Editing a minibinder against a bacterial MazG domain

The target is a bacterial NTP pyrophosphohydrolase MazG putative catalytic core domain-containing protein.

Target sequence: MKTKNKNSKNEINVVDEIMAEVTRATQKFPTWPDDPLHALAVIGEEFGELTKEALQLTYEPHKSSPEAMRKEAIQCAAMSLRFAMSLDRYKHRRCVQHSPTR

Starting minibinder: HYNIPEEELEALARLMDQFYEGTLEAAEILTAPPRGEPVDRDRLRRAIRRLADLRAAVVAARARARALAVRLNFRNLRKEIDTYLKYLRIVAAQ

Structure prediction before any mutation:
Amino acid sequence: MKTKNKNSKNEINVVDEIMAEVTRATQKFPTWPDDPLHALAVIGEEFGELTKEALQLTYEPHKSSPEAMRKEAIQCAAMSLRFAMSLDRYKHRRCVQHSPTR
Amino acid sequence: HYNIPEEELEALARLMDQFYEGTLEAAEILTAPPRGEPVDRDRLRRAIRRLADLRAAVVAARARARALAVRLNFRNLRKEIDTYLKYLRIVAAQ
């Protein structure tokens, strides 16, 4: 039943690529922000690149490729995974309502 | 420190909501019914104006914001709005 094995192998290959990207990104940027809103912005930057590739592939296809879009999707997933791996290390500063007369 | 003024968080939340609504409409227009169906030109013009106005609001909010995390998120919103505006305008020129 090669059809089912092919689908499972494809899913495993993508997960492996995401983990490889986490390793690569961590080696290049070994620290991850401890402010979760700052960390959110790291994901947002990668999502913006994915948006750009998807629109380029649709409207300027000579400037993009399915592989370029796949690469940005993998990078976005990798940054989301790094976000999740750091959940117990964030320094949460709650939004506090301050009276200006105080 | 990581204390973020309530005003900056409220502005970020409000503009993020408007961003997701505006970019969802832009995405719907840019993925309009396939196979040569014409784009609703009034809808297209309104979407461009909506995102251009939102862009201006995001830029102004970033200029007032002091918290780095807020400023970084506003920069991301502005960049993504610019991407959508580019392709909406390409479609408008057809």

Every structure here, and every gain, loss or tie, is computed rather than measured.

The first trial is Asn3→Val, in a binder loop where the asparagine only grazes the target's Arg93. Predicted binding is essentially unchanged, so the starting design remains the incumbent, the best so far. Valine rests against target Val96, but binder Tyr2 loses its packing with target Asp34 and Asp35, which may cancel any gain.

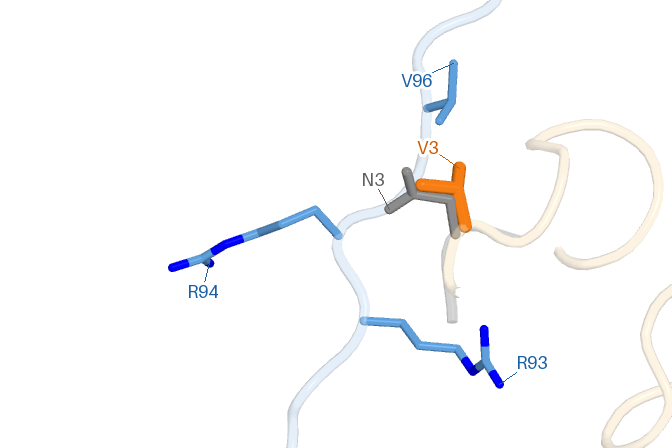
Asn3→Val beside target Arg93, Arg94 and Val96, with the old side chain gray, the new one orange and target residues blue. Here and below, any dashes link polar atoms that lie close in one sampled model; the text follows the consensus of the predictions, so the two can differ.

The second trial combines Tyr2→Ile, Tyr84→Arg, Lys86→Leu and Tyr87→Phe. Tyr2 hydrogen-bonds to target Asp34 and touches Asp35, Lys91 and Arg93. On the binder's third helix, Tyr84 meets target Thr51 and Leu55, Lys86 forms a salt bridge with Glu60, and Tyr87 covers Leu55, Gln56 and Tyr59 while hydrogen-bonding to Glu60. The modelled interface deteriorates sharply, leaving no reliable placement for the binder. Putting a charge against Leu55 or losing the salt bridge could be costly, but the edits cannot be separated.

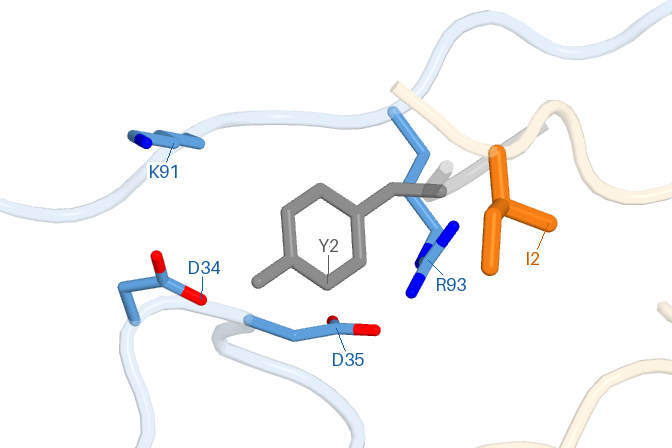
Tyr2→Ile near target Asp34, Asp35, Lys91 and Arg93.

Next come Leu72→Tyr, Asn73→His and Glu80→Met, all on the third helix. Leu72 touches target His38, Asn73 hydrogen-bonds to the backbone of Leu37 and contacts Ala41, and Glu80 lies against Phe47 and Thr51, hydrogen-bonding to the latter. By the model, this variant is far less likely to bind. Its position is uncertain, though two new rings might crowd a closely fitted patch.

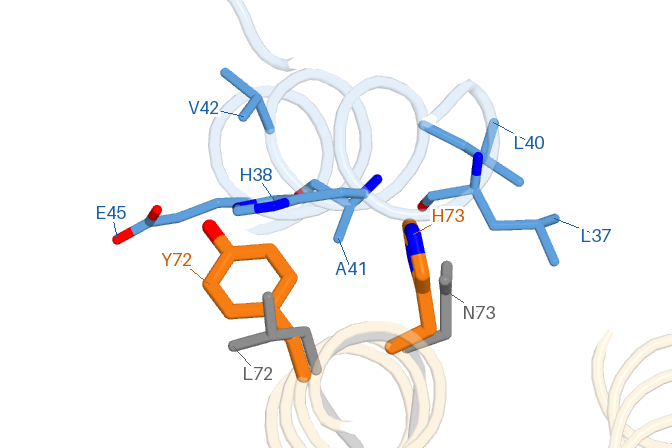
Asn73→His and Leu72→Tyr, overlaid on the incumbent's pose, near target Leu37, His38, Leu40 and Ala41.

The fourth trial makes Tyr2→Arg, Leu30→Thr, Lys86→Gln and Tyr87→Gln. Leu30, on the binder's first helix, leans on target Tyr59 and hydrogen-bonds to it through the backbone. The other positions hold the contacts around target Asp34 and Glu60 described above. The calculation strongly disfavors the set and finds no dependable pose. Replacing both Leu30 and Tyr87 with smaller polar residues plausibly leaves the target's Tyr59 poorly covered.

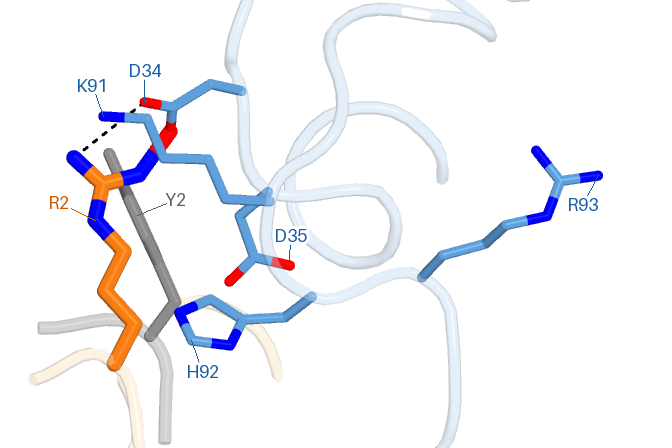
Tyr2→Arg near target Asp34, Asp35, Lys91 and Arg93.

Leu9→Ile alters a first-helix residue that touches target Cys95. The modelled interface is about as good as before, and the incumbent stays. Isoleucine keeps that contact, as one might expect of a similarly sized hydrophobe, while binder Tyr2 slips off target Lys91.

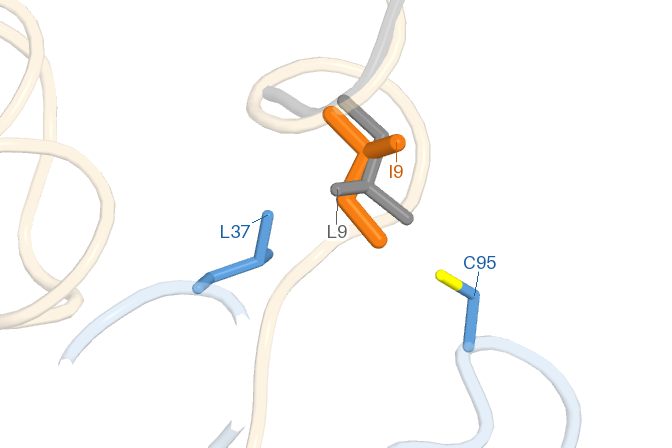
Leu9→Ile beside target Leu37 and Cys95.

The sixth trial joins His1→Gln, Asn73→Arg, Asn76→His and Tyr87→Thr. His1 has no steady partner, Asn73 and Asn76 hydrogen-bond to the target backbone at Leu37 and Ala41 respectively, and Tyr87 spans the patch around Leu55 and Tyr59. Predicted binding is much weaker, with no trustworthy arrangement of the chains. Disturbing both backbone hydrogen bonds while removing an aromatic ring offers several possible causes.

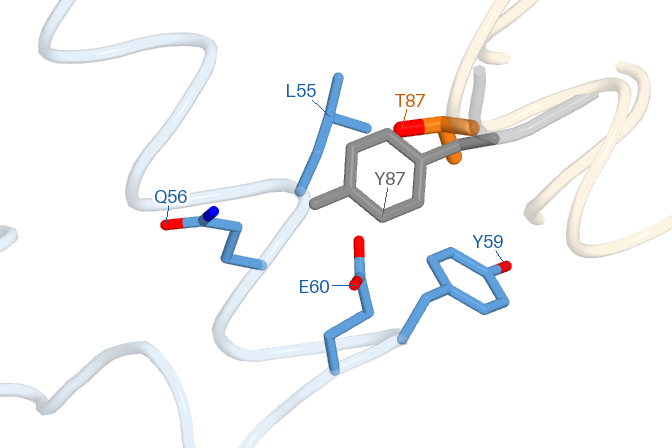
Tyr87→Thr facing target Leu55, Gln56, Tyr59 and Glu60.

Thr83→Leu changes a third-helix residue lying against target Lys52. The calculation has no real preference, so the edit is not kept. Leucine reaches target Thr51 too, but binder Tyr84 loses Leu55, Tyr87 loses Gln56 and Tyr2 loses its packing with Asp34. The added bulk seems to trade one contact for others.

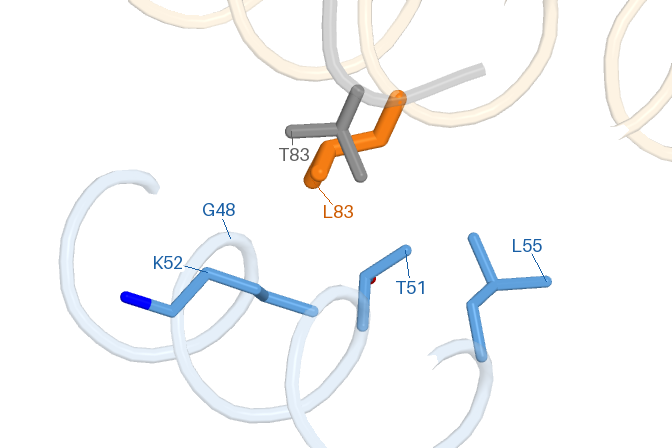
Thr83→Leu among target Gly48, Thr51, Lys52 and Leu55.

Ala69→Lys replaces a third-helix methyl group nestled against target Leu37 and His38. This edit alone is predicted to diminish binding greatly, and the binder can no longer be placed with confidence. A long, charged side chain probably cannot fit this snug, largely nonpolar spot.

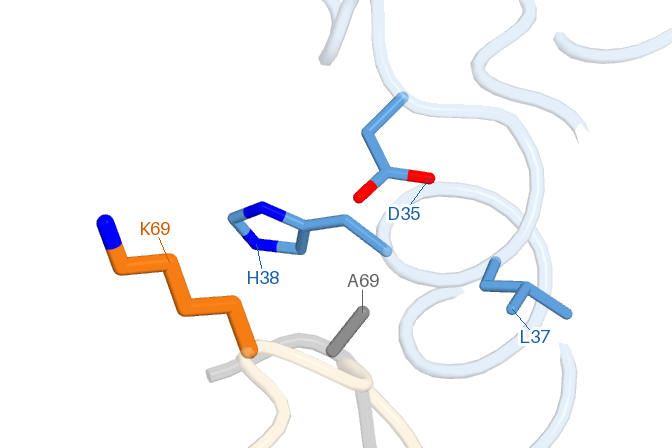
Ala69→Lys, overlaid on the incumbent's pose, near target Asp35, Leu37 and His38.

The ninth trial applies Ala69→Val, Leu72→Met and Asn73→His to the binder residues facing target Leu37, His38 and Ala41. The modelled interface deteriorates, though a pose survives. Valine adds target Arg93, methionine adds Ala41, and histidine keeps the backbone hydrogen bond while reaching Leu40. Meanwhile, binder Tyr2 loses packing with target Asp34, Asp35 and Lys91. Extra contacts need not mean a better fit. Since His73 is accommodated here, it is also unlikely to explain the third trial's collapse by itself.

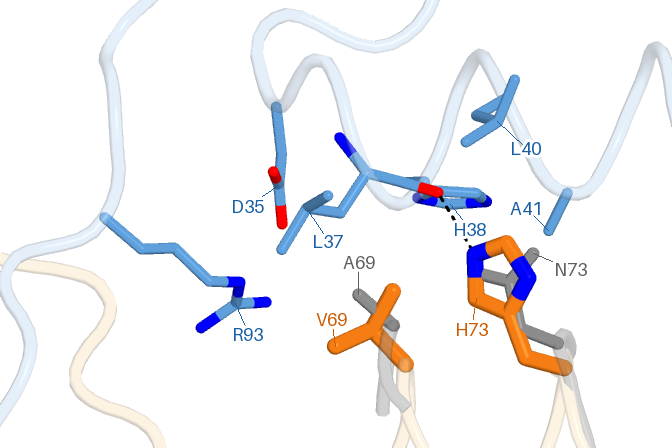
Ala69→Val and Asn73→His near target Leu37, His38, Leu40, Ala41 and Arg93.

Asn73→Phe alone changes the residue that hydrogen-bonds to the target's Leu37 backbone and touches Ala41. The model rates the variant far less likely to bind and cannot settle on a pose. Phenylalanine is bulky and, unlike asparagine or histidine, has no side-chain hydrogen-bond donor, so both size and chemistry probably matter.

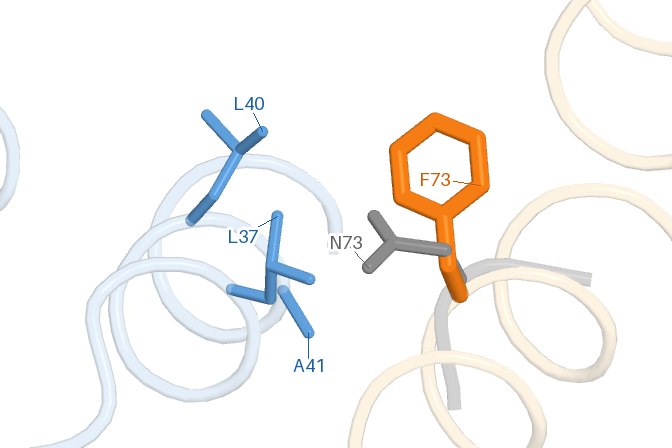
Asn73→Phe against target Leu37, Leu40 and Ala41.

The eleventh trial brings Leu9→Glu, Phe74→Leu and Gln94→Arg. Leu9 touches target Cys95, while the other two lack steady partners. Predicted binding is stronger, and this variant becomes the incumbent. Glu9 forms a salt bridge with the target's Arg94, Leu74 still has no steady contact, and the binder's own Arg94 brushes target Tyr59. Binder Leu12 gains target Leu37 as Tyr2 lets go of Lys91. An acid suits this arginine-bearing target loop, though the three edits share the credit.

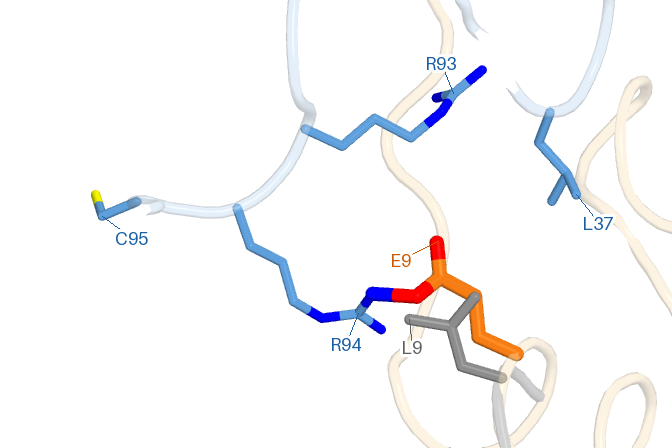
Leu9→Glu near target Leu37, Arg93, Arg94 and Cys95.

Glu6→Leu edits a binder loop residue that, in the new incumbent, lies against target Arg94. The modelled interface improves, and the edit is carried forward. Leucine only skims target Arg93, yet binder Pro34, far along the chain, gains target Thr58 and Tyr59. The local contacts do not explain the gain, which may reflect a shift in how the binder sits.

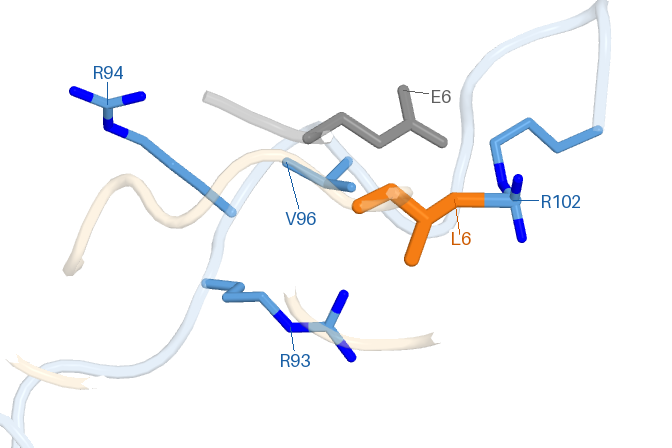
Glu6→Leu near target Arg93, Arg94, Val96 and Arg102.

The thirteenth trial makes Leu6→Glu, Glu9→Leu and Leu77→Asp. Leu6 lightly touches target Arg93, Glu9 now forms its salt bridge with that same arginine, and Leu77 has no steady target contact. The combination is heavily disfavored by the calculation, and no reliable pose emerges. The first two edits restore residues that the starting design tolerated, so suspicion falls on Asp77, whose charge could unsettle the binder's own helical packing.

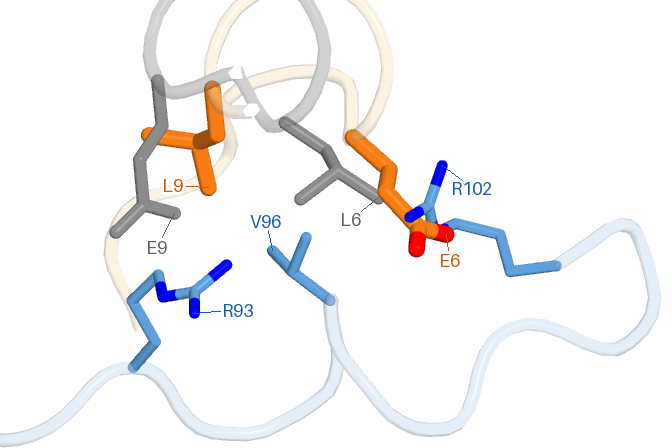
Glu9→Leu and Leu6→Glu, overlaid on the incumbent's pose, near target Arg93, Val96 and Arg102.

Pro33→Ala, Ala67→Ser, Glu80→Asp and Tyr87→Phe arrive together. Pro33 grazes target Tyr59, Ala67 has no steady partner, Glu80 contacts Phe47 and Thr51, and Tyr87 covers Leu55, Gln56 and Tyr59 while hydrogen-bonding to Glu60. The set is predicted to boost binding, and all four edits enter the incumbent. Ala33 and Ser67 change little in contact terms, and the shorter Asp80 merely brushes target Gly48. Phe87 loses Glu60 but keeps the other partners, suggesting that the ring matters more than the hydroxyl. Binder Leu30 also gains target Leu55, and binder Lys79 forms a salt bridge with Glu49, so the benefit may come from a general resettling.

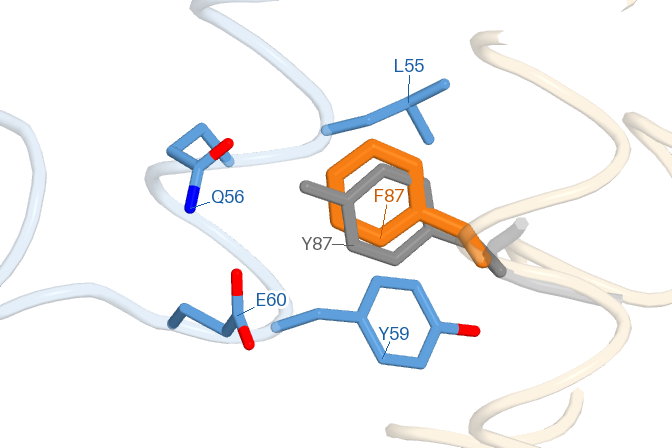
Tyr87→Phe against target Leu55, Gln56, Tyr59 and Glu60.

The fifteenth trial is Asn3→Leu, Leu6→Glu and Asn76→Ser. Neither loop residue has a steady partner at this point, whereas Asn76 hydrogen-bonds to the target's Ala41 backbone and touches Glu45. Predicted binding is weaker. Leu3 finds no lasting contact, Glu6 grazes target Arg94, and serine, probably too short, loses the hydrogen bond. Undoing the favored Leu6 edit may contribute too.

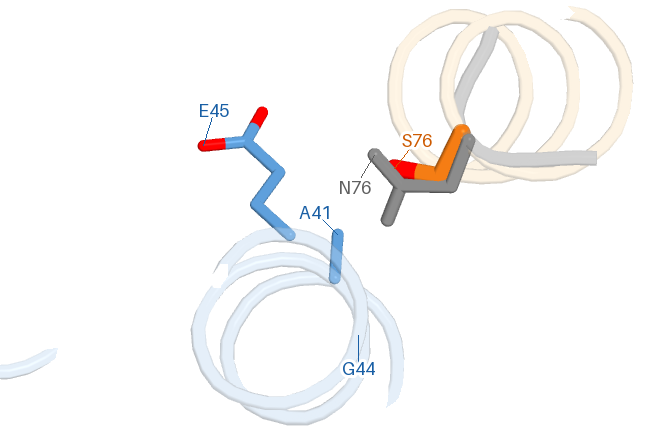
Asn76→Ser near target Ala41, Gly44 and Glu45.

The sixteenth trial introduces Leu6→Trp, Glu9→Trp and Tyr84→Leu. Leu6 has no steady contact, Glu9 touches target Leu37 and pairs with Arg93, and Tyr84 rests on Thr51 and Leu55. The modelled interface deteriorates severely. Trp6 reaches target Cys95, but Trp9 only skims Leu37 and Leu84 hardly reaches Leu55. The added hydrophobic bulk apparently cannot make up for a lost salt bridge and lost aromatic packing.

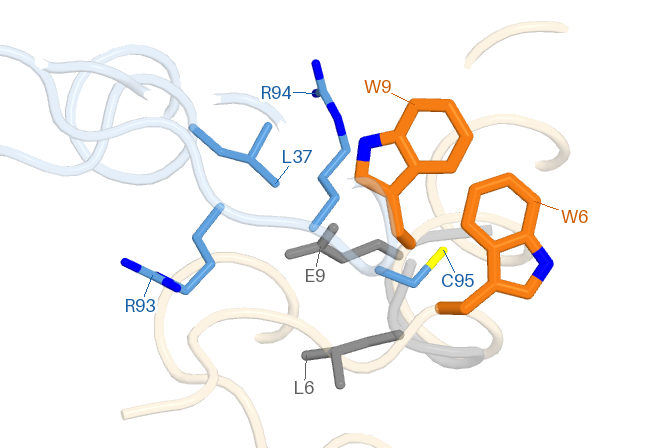
Glu9→Trp and Leu6→Trp near target Leu37, Arg93, Arg94 and Cys95.

The best design overall is the fourteenth trial's, carrying Glu6→Leu, Leu9→Glu, Pro33→Ala, Ala67→Ser, Phe74→Leu, Glu80→Asp, Tyr87→Phe and Gln94→Arg. The calculation strongly favors it over the start and models its interface with confidence.

Final minibinder: HYNIPLEEEEALARLMDQFYEGTLEAAEILTAAPRGEPVDRDRLRRAIRRLADLRAAVVAARARARSLAVRLNLRNLRKDIDTYLKFLRIVAAR

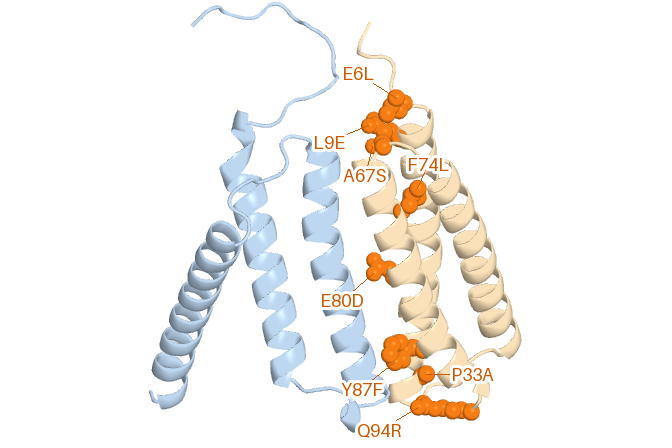
The final complex, with the target pale blue, the binder pale orange and side chains that differ from the start as orange spheres.

The predictions favor a binder whose third helix lies closely along the target from Leu37 to Glu60. Facing target Leu37, His38 and Ala41, they favor a small Ala69, nonpolar Leu12 and Leu72, and asparagines at 73 and 76 that reach the target's backbone. Around target Leu55 and Tyr59, the preferred surface has aromatic rings at binder positions 84 and 87, supported by Leu30, Pro34 and Val91. Complementary charges complete the modelled interface, with binder Glu9, Arg75, Lys79 and Lys86 pairing with target Arg93, Glu45, Glu49 and Glu60 respectively. Leucine is favored over glutamate at binder position 6, apparently for indirect reasons.

The clearest things to avoid, by the model, are a long charged residue at binder position 69 and a bulky nonpolar ring at 73. Shortening Asn76, removing the rings at 84 or 87, placing an acid at 77 and putting tryptophans at 6 and 9 also look unfavorable, though that evidence comes only from combined edits.